# A nanobody against the antitoxin HigA

Our target is HigA, an HTH-type transcriptional regulator and antitoxin from Ferrimonas sediminicola, and our binder is a nanobody of 125 residues.

The target sequence, possibly a single domain: MKHMNTESITTLESAIEQFPFICEIRTPEEHEKALILMDQLTDDYDVNLAIIDILWPTIERYEKSAPELTKFNDELAKLNRGIE

The starting design: QVQLVESGGGLVQAGGSLRLSCAASGRTRAANYMGWFRQAPGKEREFVAAIDRSGGDTYYADSVKGRFTISRDNAKNTVYLQMNSLKPEDTAVYYCAAAYTMYRLRVDPEKIKYWGQGTQVTVSS

This is the structural model for those sequences.
Amino acid sequence: MKHMNTESITTLESAIEQFPFICEIRTPEEHEKALILMDQLTDDYDVNLAIIDILWPTIERYEKSAPELTKFNDELAKLNRGIE
Amino acid sequence: QVQLVESGGGLVQAGGSLRLSCAASGRTRAANYMGWFRQAPGKEREFVAAIDRSGGDTYYADSVKGRFTISRDNAKNTVYLQMNSLKPEDTAVYYCAAAYTMYRLRVDPEKIKYWGQGTQVTVSS
């Protein structure tokens, strides 16, 4: 593999700018966009596997730590059998 | 694409036990969380239990906690629901589901794409 050409790098940068939440979700609005995108990607799972593998951990990371999901995460902890 | 196939339903007397299985095939990454729902006649489908891919986290509805145990065999891509101390109230069609996160299972179950066909559990008094 030689150097990646400038056009390929520019294309990757443009895609990241259009979908900044793929690597990190920062707001509830980005979370909703990520869920919509995941729904679309799973319509053709084989073609989109590489993106799916990046996006689902990003979604899970946000859902486990997001301030507006504190009640949801507290309720999940009550459902978890780990201490009973 | 993930395909889910349930088995193990049947008729059992109250106080008895039953073990449900859900075999997953295809793209098993879509089954990062697998769970069970149930729907009794005339009622809404309700969450029963769920397990993460590692098997380290398990989740149970209050109505089944202490009686049901969810477990996972990743070598077979199969999830089990061991149901003990069964009550007539447990009578329902039990559905296996798979999702990427617990948020999908608990908050947006209507958007879950991967469901099994359902297996009937009937508990007689």

Every structure and effect here comes from a computer prediction, and none has been measured. Residues are numbered sequentially along each chain, without an antibody numbering scheme.

The nanobody sits against a largely helical, acidic surface. CDR1 lies along target Y45, D46, D53, W56 and E60. CDR2 and the neighboring framework meet the target's C-terminal stretch, from L76 to R81. CDR3 spreads over target L35, M38, L69 and F72, and forms salt bridges with target D39 and D43. Each variant is made from the best design so far, which we call the parent sequence.

## Around the rim and into CDR3

We begin in CDR3 with V107L, where the valine rests against target F72. What happens to predicted binding is that it stays about the same. Leucine keeps that contact, while binder Y103 loses its own with the same ring. The extra carbon seems to buy nothing, so we keep valine.

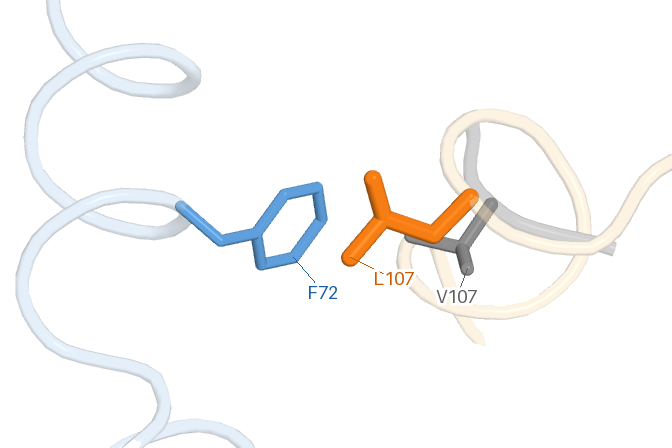
V107L beside target F72, with the old side chain gray, the new one orange and target residues blue. Here and below, any dashes link polar atoms that lie close in one sampled model; a bond that most other predictions lack is treated as absent in the text.

Next we pair Y33W with Y59G. In CDR1, Y33 hydrogen-bonds to target E60, and in CDR2, Y59 lies against target L76, L79 and N80. Edited this way, the binder is expected to bind less strongly. The complex cannot be placed reliably, so we have no new contacts to read. Losing a hydroxyl or stripping away a ring could each be responsible, and we retain neither replacement.

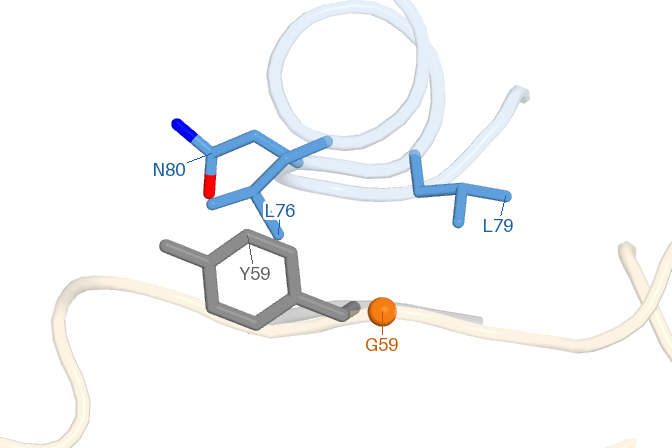
Y59G with target L76, L79 and N80.

Now take R27W in CDR1, where arginine leans on target Y45 and forms a salt bridge with target D46. This variant's predicted affinity is roughly maintained. Tryptophan only grazes the target tyrosine and the salt bridge is gone, which suggests that the bridge contributes little. The parent sequence stands.

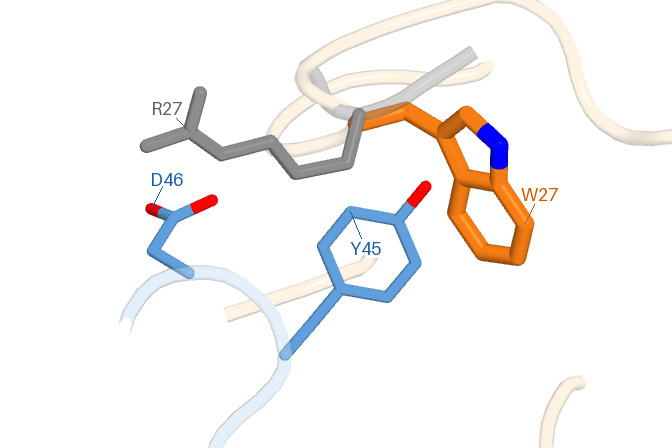
R27W with target Y45 and D46.

Y103N replaces a CDR3 ring that touches target H31, L35, E63, L69 and F72. What this does to modelled binding is weaken it. Again no dependable pose emerges. A small polar amide probably cannot fill the partly hydrophobic space that tyrosine occupies, and tyrosine stays.

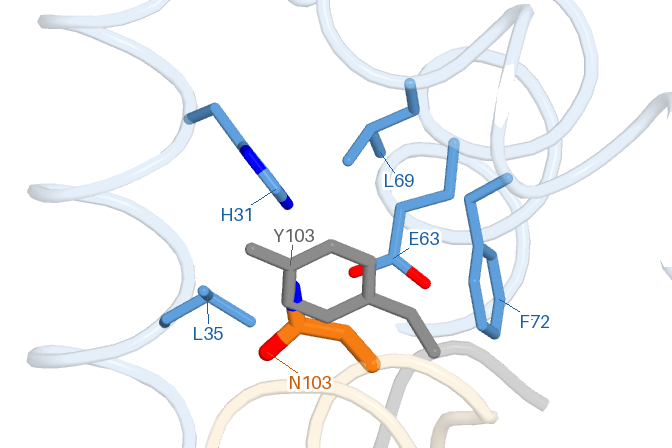
Y103N with target H31, L35, E63, L69 and F72.

Back in CDR1, we combine R27E and A30H. R27 has its contacts with target Y45 and D46, while A30 just brushes that tyrosine. Placed in the parent sequence, the pair shifts predicted binding favorably. E27 hydrogen-bonds to the backbone of target Y45, and both new side chains nestle against that residue. Elsewhere, binder R104 gains target L35, and binder Y33 loses its hydrogen bond. A closer fit around the target tyrosine may explain the gain, though we cannot divide the credit. Both replacements go forward.

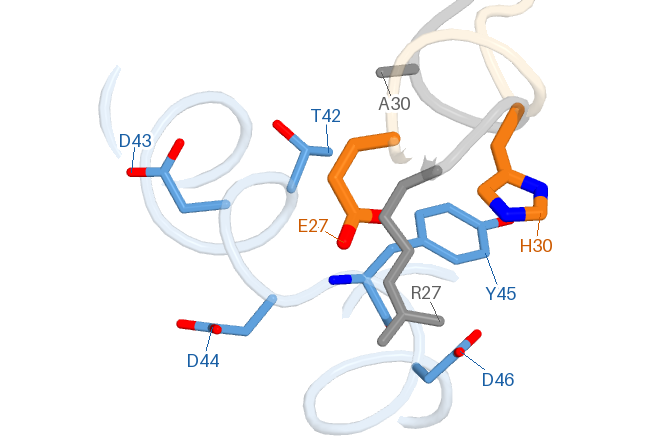
R27E and A30H near target T42, D43, D44, Y45 and D46, with the old binder laid onto the new pose.

## CDR3 and the target's E32 and F72

Binder D108 now sits near target E32, one negative charge beside another, and we try D108L. What happens to predicted binding is that it falls sharply. Leucine hardly reaches target L35, binder Y103 loses that same residue, and binder Y100 loses a backbone hydrogen bond to target W56, although a few contacts appear elsewhere. Perhaps aspartate helps shape the loop, and that outweighs any repulsion. We keep it.

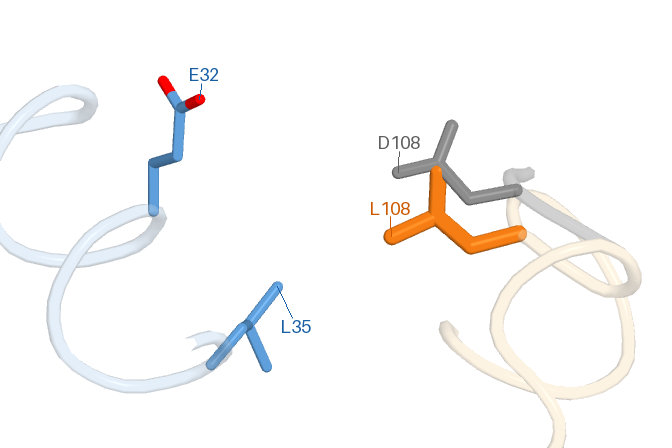
D108L with target E32 and L35.

Nearby we make R106Y, where arginine at this stage touches only target L79. With this replacement, the binder is predicted to bind more strongly. Tyrosine lies against target F72, E75 and L79 and hydrogen-bonds to the glutamate. A ring with a polar tip plausibly suits a hydrophobic patch with an acidic edge. Y106 joins the parent sequence.

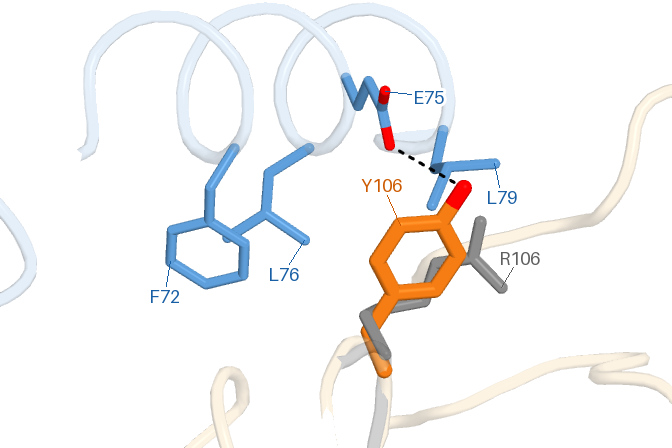
R106Y with target F72, E75, L76 and L79.

I112F changes a CDR3 residue that has no lasting contact with the target. The variant's computed affinity decreases. Phenylalanine makes no steady contact either, but binder Y100 loses target M38 and its backbone bond to target W56, while binder Y33 and T101 each gain a contact. The larger ring may disturb the loop from within, so isoleucine remains.

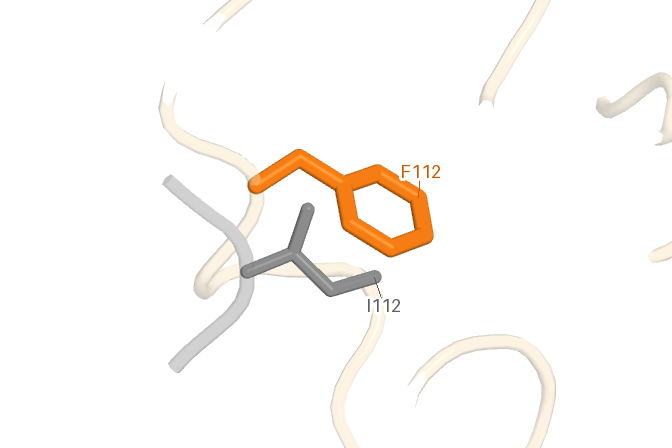
I112F, with no target residue close enough to be drawn.

## From CDR1 across to the C-terminal helix

We return to CDR1 with E27R and H30S. The glutamate currently touches target D43 and Y45, and the histidine also rests on that tyrosine. What the pair does to predicted binding is weaken it. Arginine merely skims target D46, and serine skims target T42 and Y45. This supports the value of a snug fit here, again without separating the two positions. E27 and H30 stay.

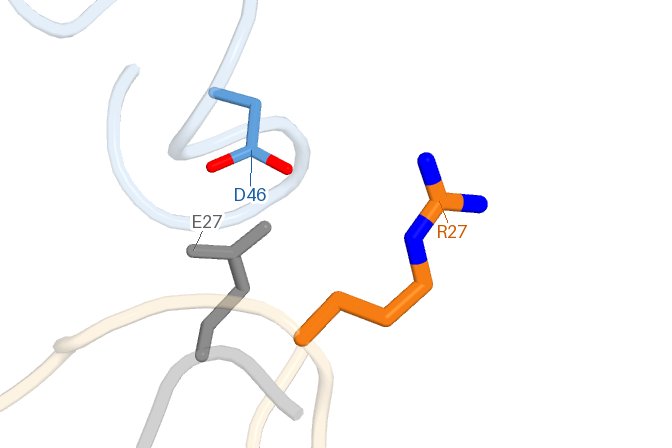
E27R near target D46, with the old binder laid onto the new pose.

The next variant carries Y103H and Y114I. Y103 occupies its site among target H31, L35, E63, L69 and F72, whereas Y114 only brushes target T42 and D43. In the parent sequence, these replacements shift modelled binding unfavorably. Histidine retains just target E63 and F72, and isoleucine grazes target Y45. An underfilled site would agree with the asparagine result, though Y114I may contribute. Neither is kept.

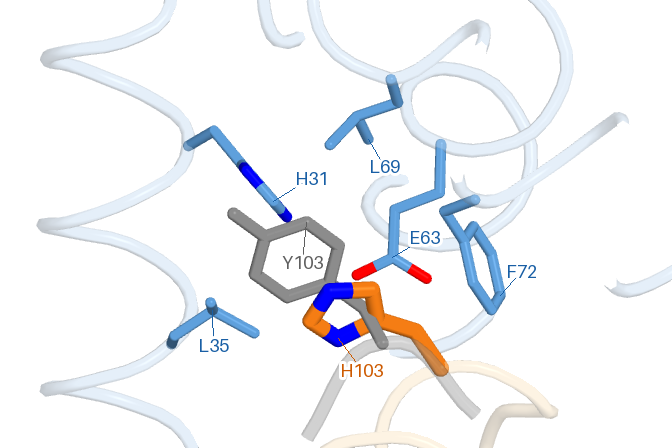
Y103H with target H31, L35, E63, L69 and F72.

In CDR2, Y59W replaces the ring that covers target L76, L79 and N80. What happens to predicted binding is that it stays put, more or less. Tryptophan covers the same residues, while binder T101 loses a hydrogen bond to target E63. Either large aromatic seems to serve, and we continue with tyrosine.

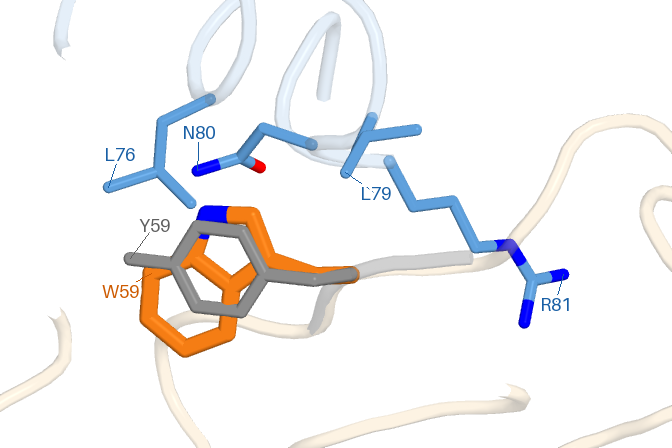
Y59W with target L76, L79, N80 and R81.

Now we make Y59V and Y106H together. Both tyrosines touch target L79, with Y59 also on target L76 and N80, and Y106 on target F72 and E75. So edited, the binder is expected to bind much less strongly. Valine loses target N80 and histidine loses target E75. The framework hydrogen bonds, from binder Y60 and K65 to the backbone of target L79 and K78, also disappear. Shrinking both side chains may loosen this whole flank, and we discard the pair.

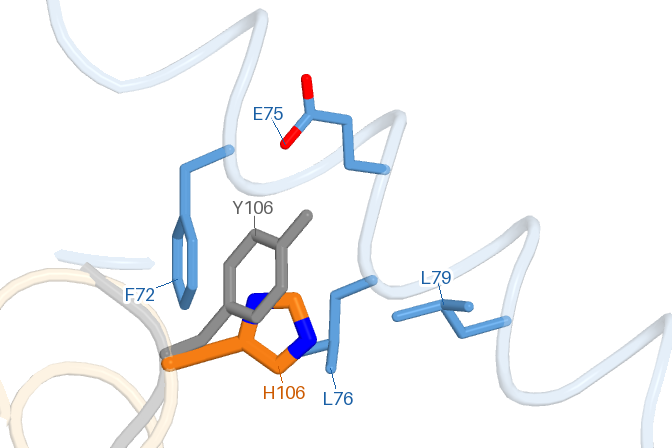
Y106H with target F72, E75, L76 and L79.

## Around the target's W56

Y100R comes paired with Y106M. Y100 rests on target M38 and T42 and makes a backbone hydrogen bond with target W56, while Y106 lies on target F72, E75 and L79. The variant's predicted affinity decreases greatly. Arginine keeps only target M38, and methionine loses target E75 and the hydrogen bond to it. Flexible chains may be poor substitutes for these rings, but either replacement could dominate. Both tyrosines remain.

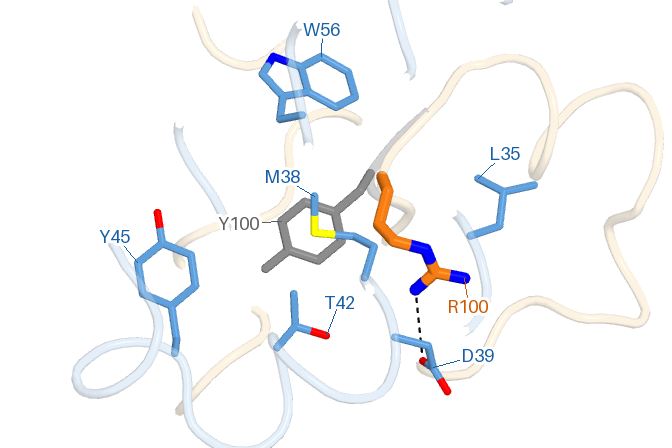
Y100R with target L35, M38, D39, T42, Y45 and W56.

In CDR1, N32R replaces an asparagine that sits against target W56. What it does to computed binding is strengthen it. Arginine keeps that contact and adds a salt bridge with target E60, and binder Y100 gains target Y45. The long side chain apparently lies along the tryptophan while delivering its charge to the acid. We carry R32 forward.

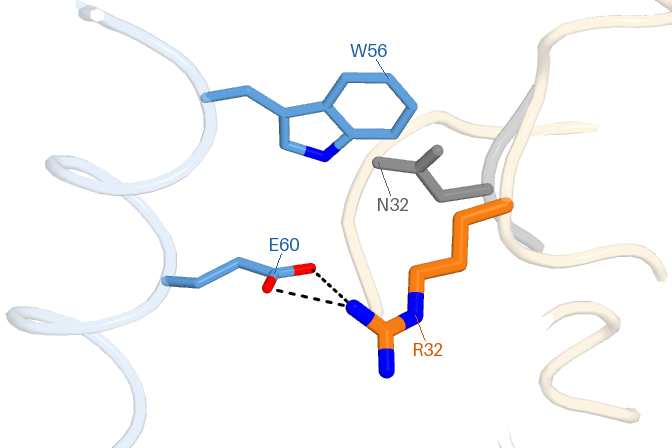
N32R with target W56 and E60.

## Across CDR2 and CDR3

On this new parent sequence we combine Y59W and I112F. Y59 still covers target L76, L79 and N80, and I112 still has no steady partner. Together, the replacements shift predicted binding very unfavorably. Tryptophan preserves the tyrosine's contacts and phenylalanine makes no lasting ones, so the contacts do not explain the loss. The earlier single replacements cast suspicion on I112F, and we keep neither.

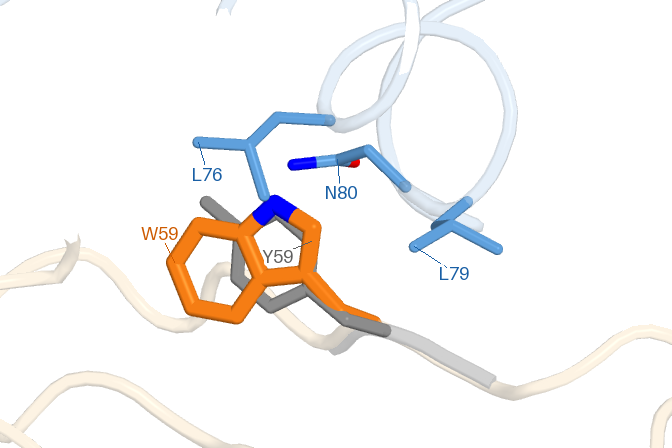
Y59W with target L76, L79 and N80.

Then comes I112F alone, replacing that same isoleucine away from the target. What happens to predicted binding is that it drops steeply. The ring again finds no steady partner, and binder Y106 loses a contact with target L76. So I112F suffices for a large loss without Y59W, presumably through an effect on the shape of CDR3. Isoleucine stays.

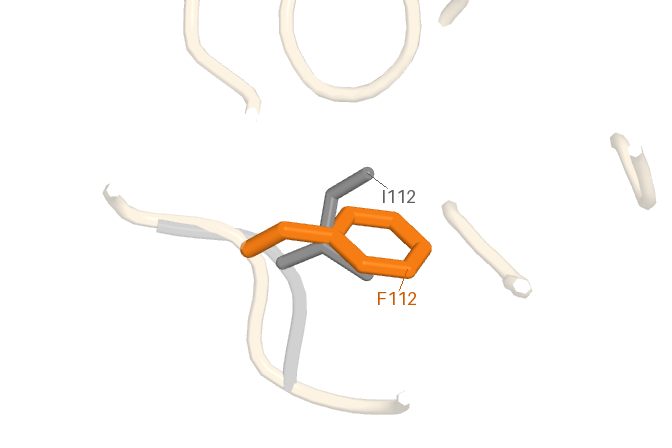
I112F, which has no target residue near enough to show.

We turn to Y100K, where tyrosine now touches target M38, T42, Y45 and W56. With this replacement, the binder is predicted to bind far less strongly. Lysine keeps most of those contacts and adds a hydrogen bond to target T42 and a salt bridge with target D39. But it loses target Y45, and binder R104 loses its own bridge to that aspartate. Lysine probably just takes over an existing charge pair while giving up the ring's broad surface. We keep tyrosine.

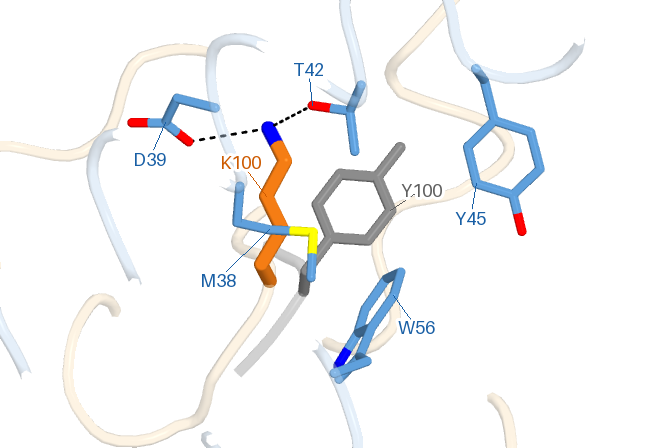
Y100K with target M38, D39, T42, Y45 and W56.

## What this target wants

The best design overall carries R27E, A30H, N32R and R106Y. It is predicted to bind far better than the start, with moderate confidence in the modelled interface.

Its sequence: QVQLVESGGGLVQAGGSLRLSCAASGETRHARYMGWFRQAPGKEREFVAAIDRSGGDTYYADSVKGRFTISRDNAKNTVYLQMNSLKPEDTAVYYCAAAYTMYRLYVDPEKIKYWGQGTQVTVSS

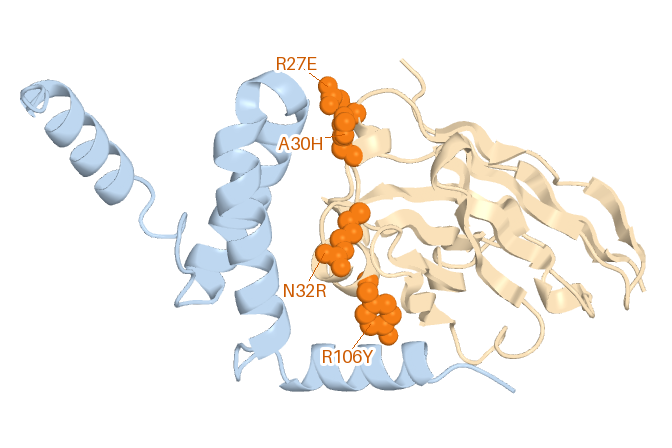
The final complex, with the target pale blue, the binder pale orange and the side chains that differ from the start as orange spheres.

The predictions favor broad aromatic side chains at the heart of this interface. Binder Y100 spans target M38, T42, Y45 and W56, and binder Y103 fills the site around target L35, L69 and F72. Binder Y106 covers target F72, L76 and L79, though its hydrogen bond to target E75 does not persist in the final model. Binder position 59 takes tyrosine or tryptophan, beside the framework hydrogen bonds to the target backbone.

In CDR1, they favor R32, which meets both target W56 and E60, and the E27 and H30 pair, of which the histidine keeps a steady contact with target Y45. Binder R104, K111 and K113 pair with target D39, E32 and D43, although those binder positions are untested.

The predictions argue against shrinking the rings, or trading Y100 for a positive charge simply because the target is acidic. They also disfavor leucine at binder position 108 and phenylalanine at 112. Even where a residue seems to clash in charge or to touch nothing, the models favor keeping the side chains that may hold CDR3 in shape.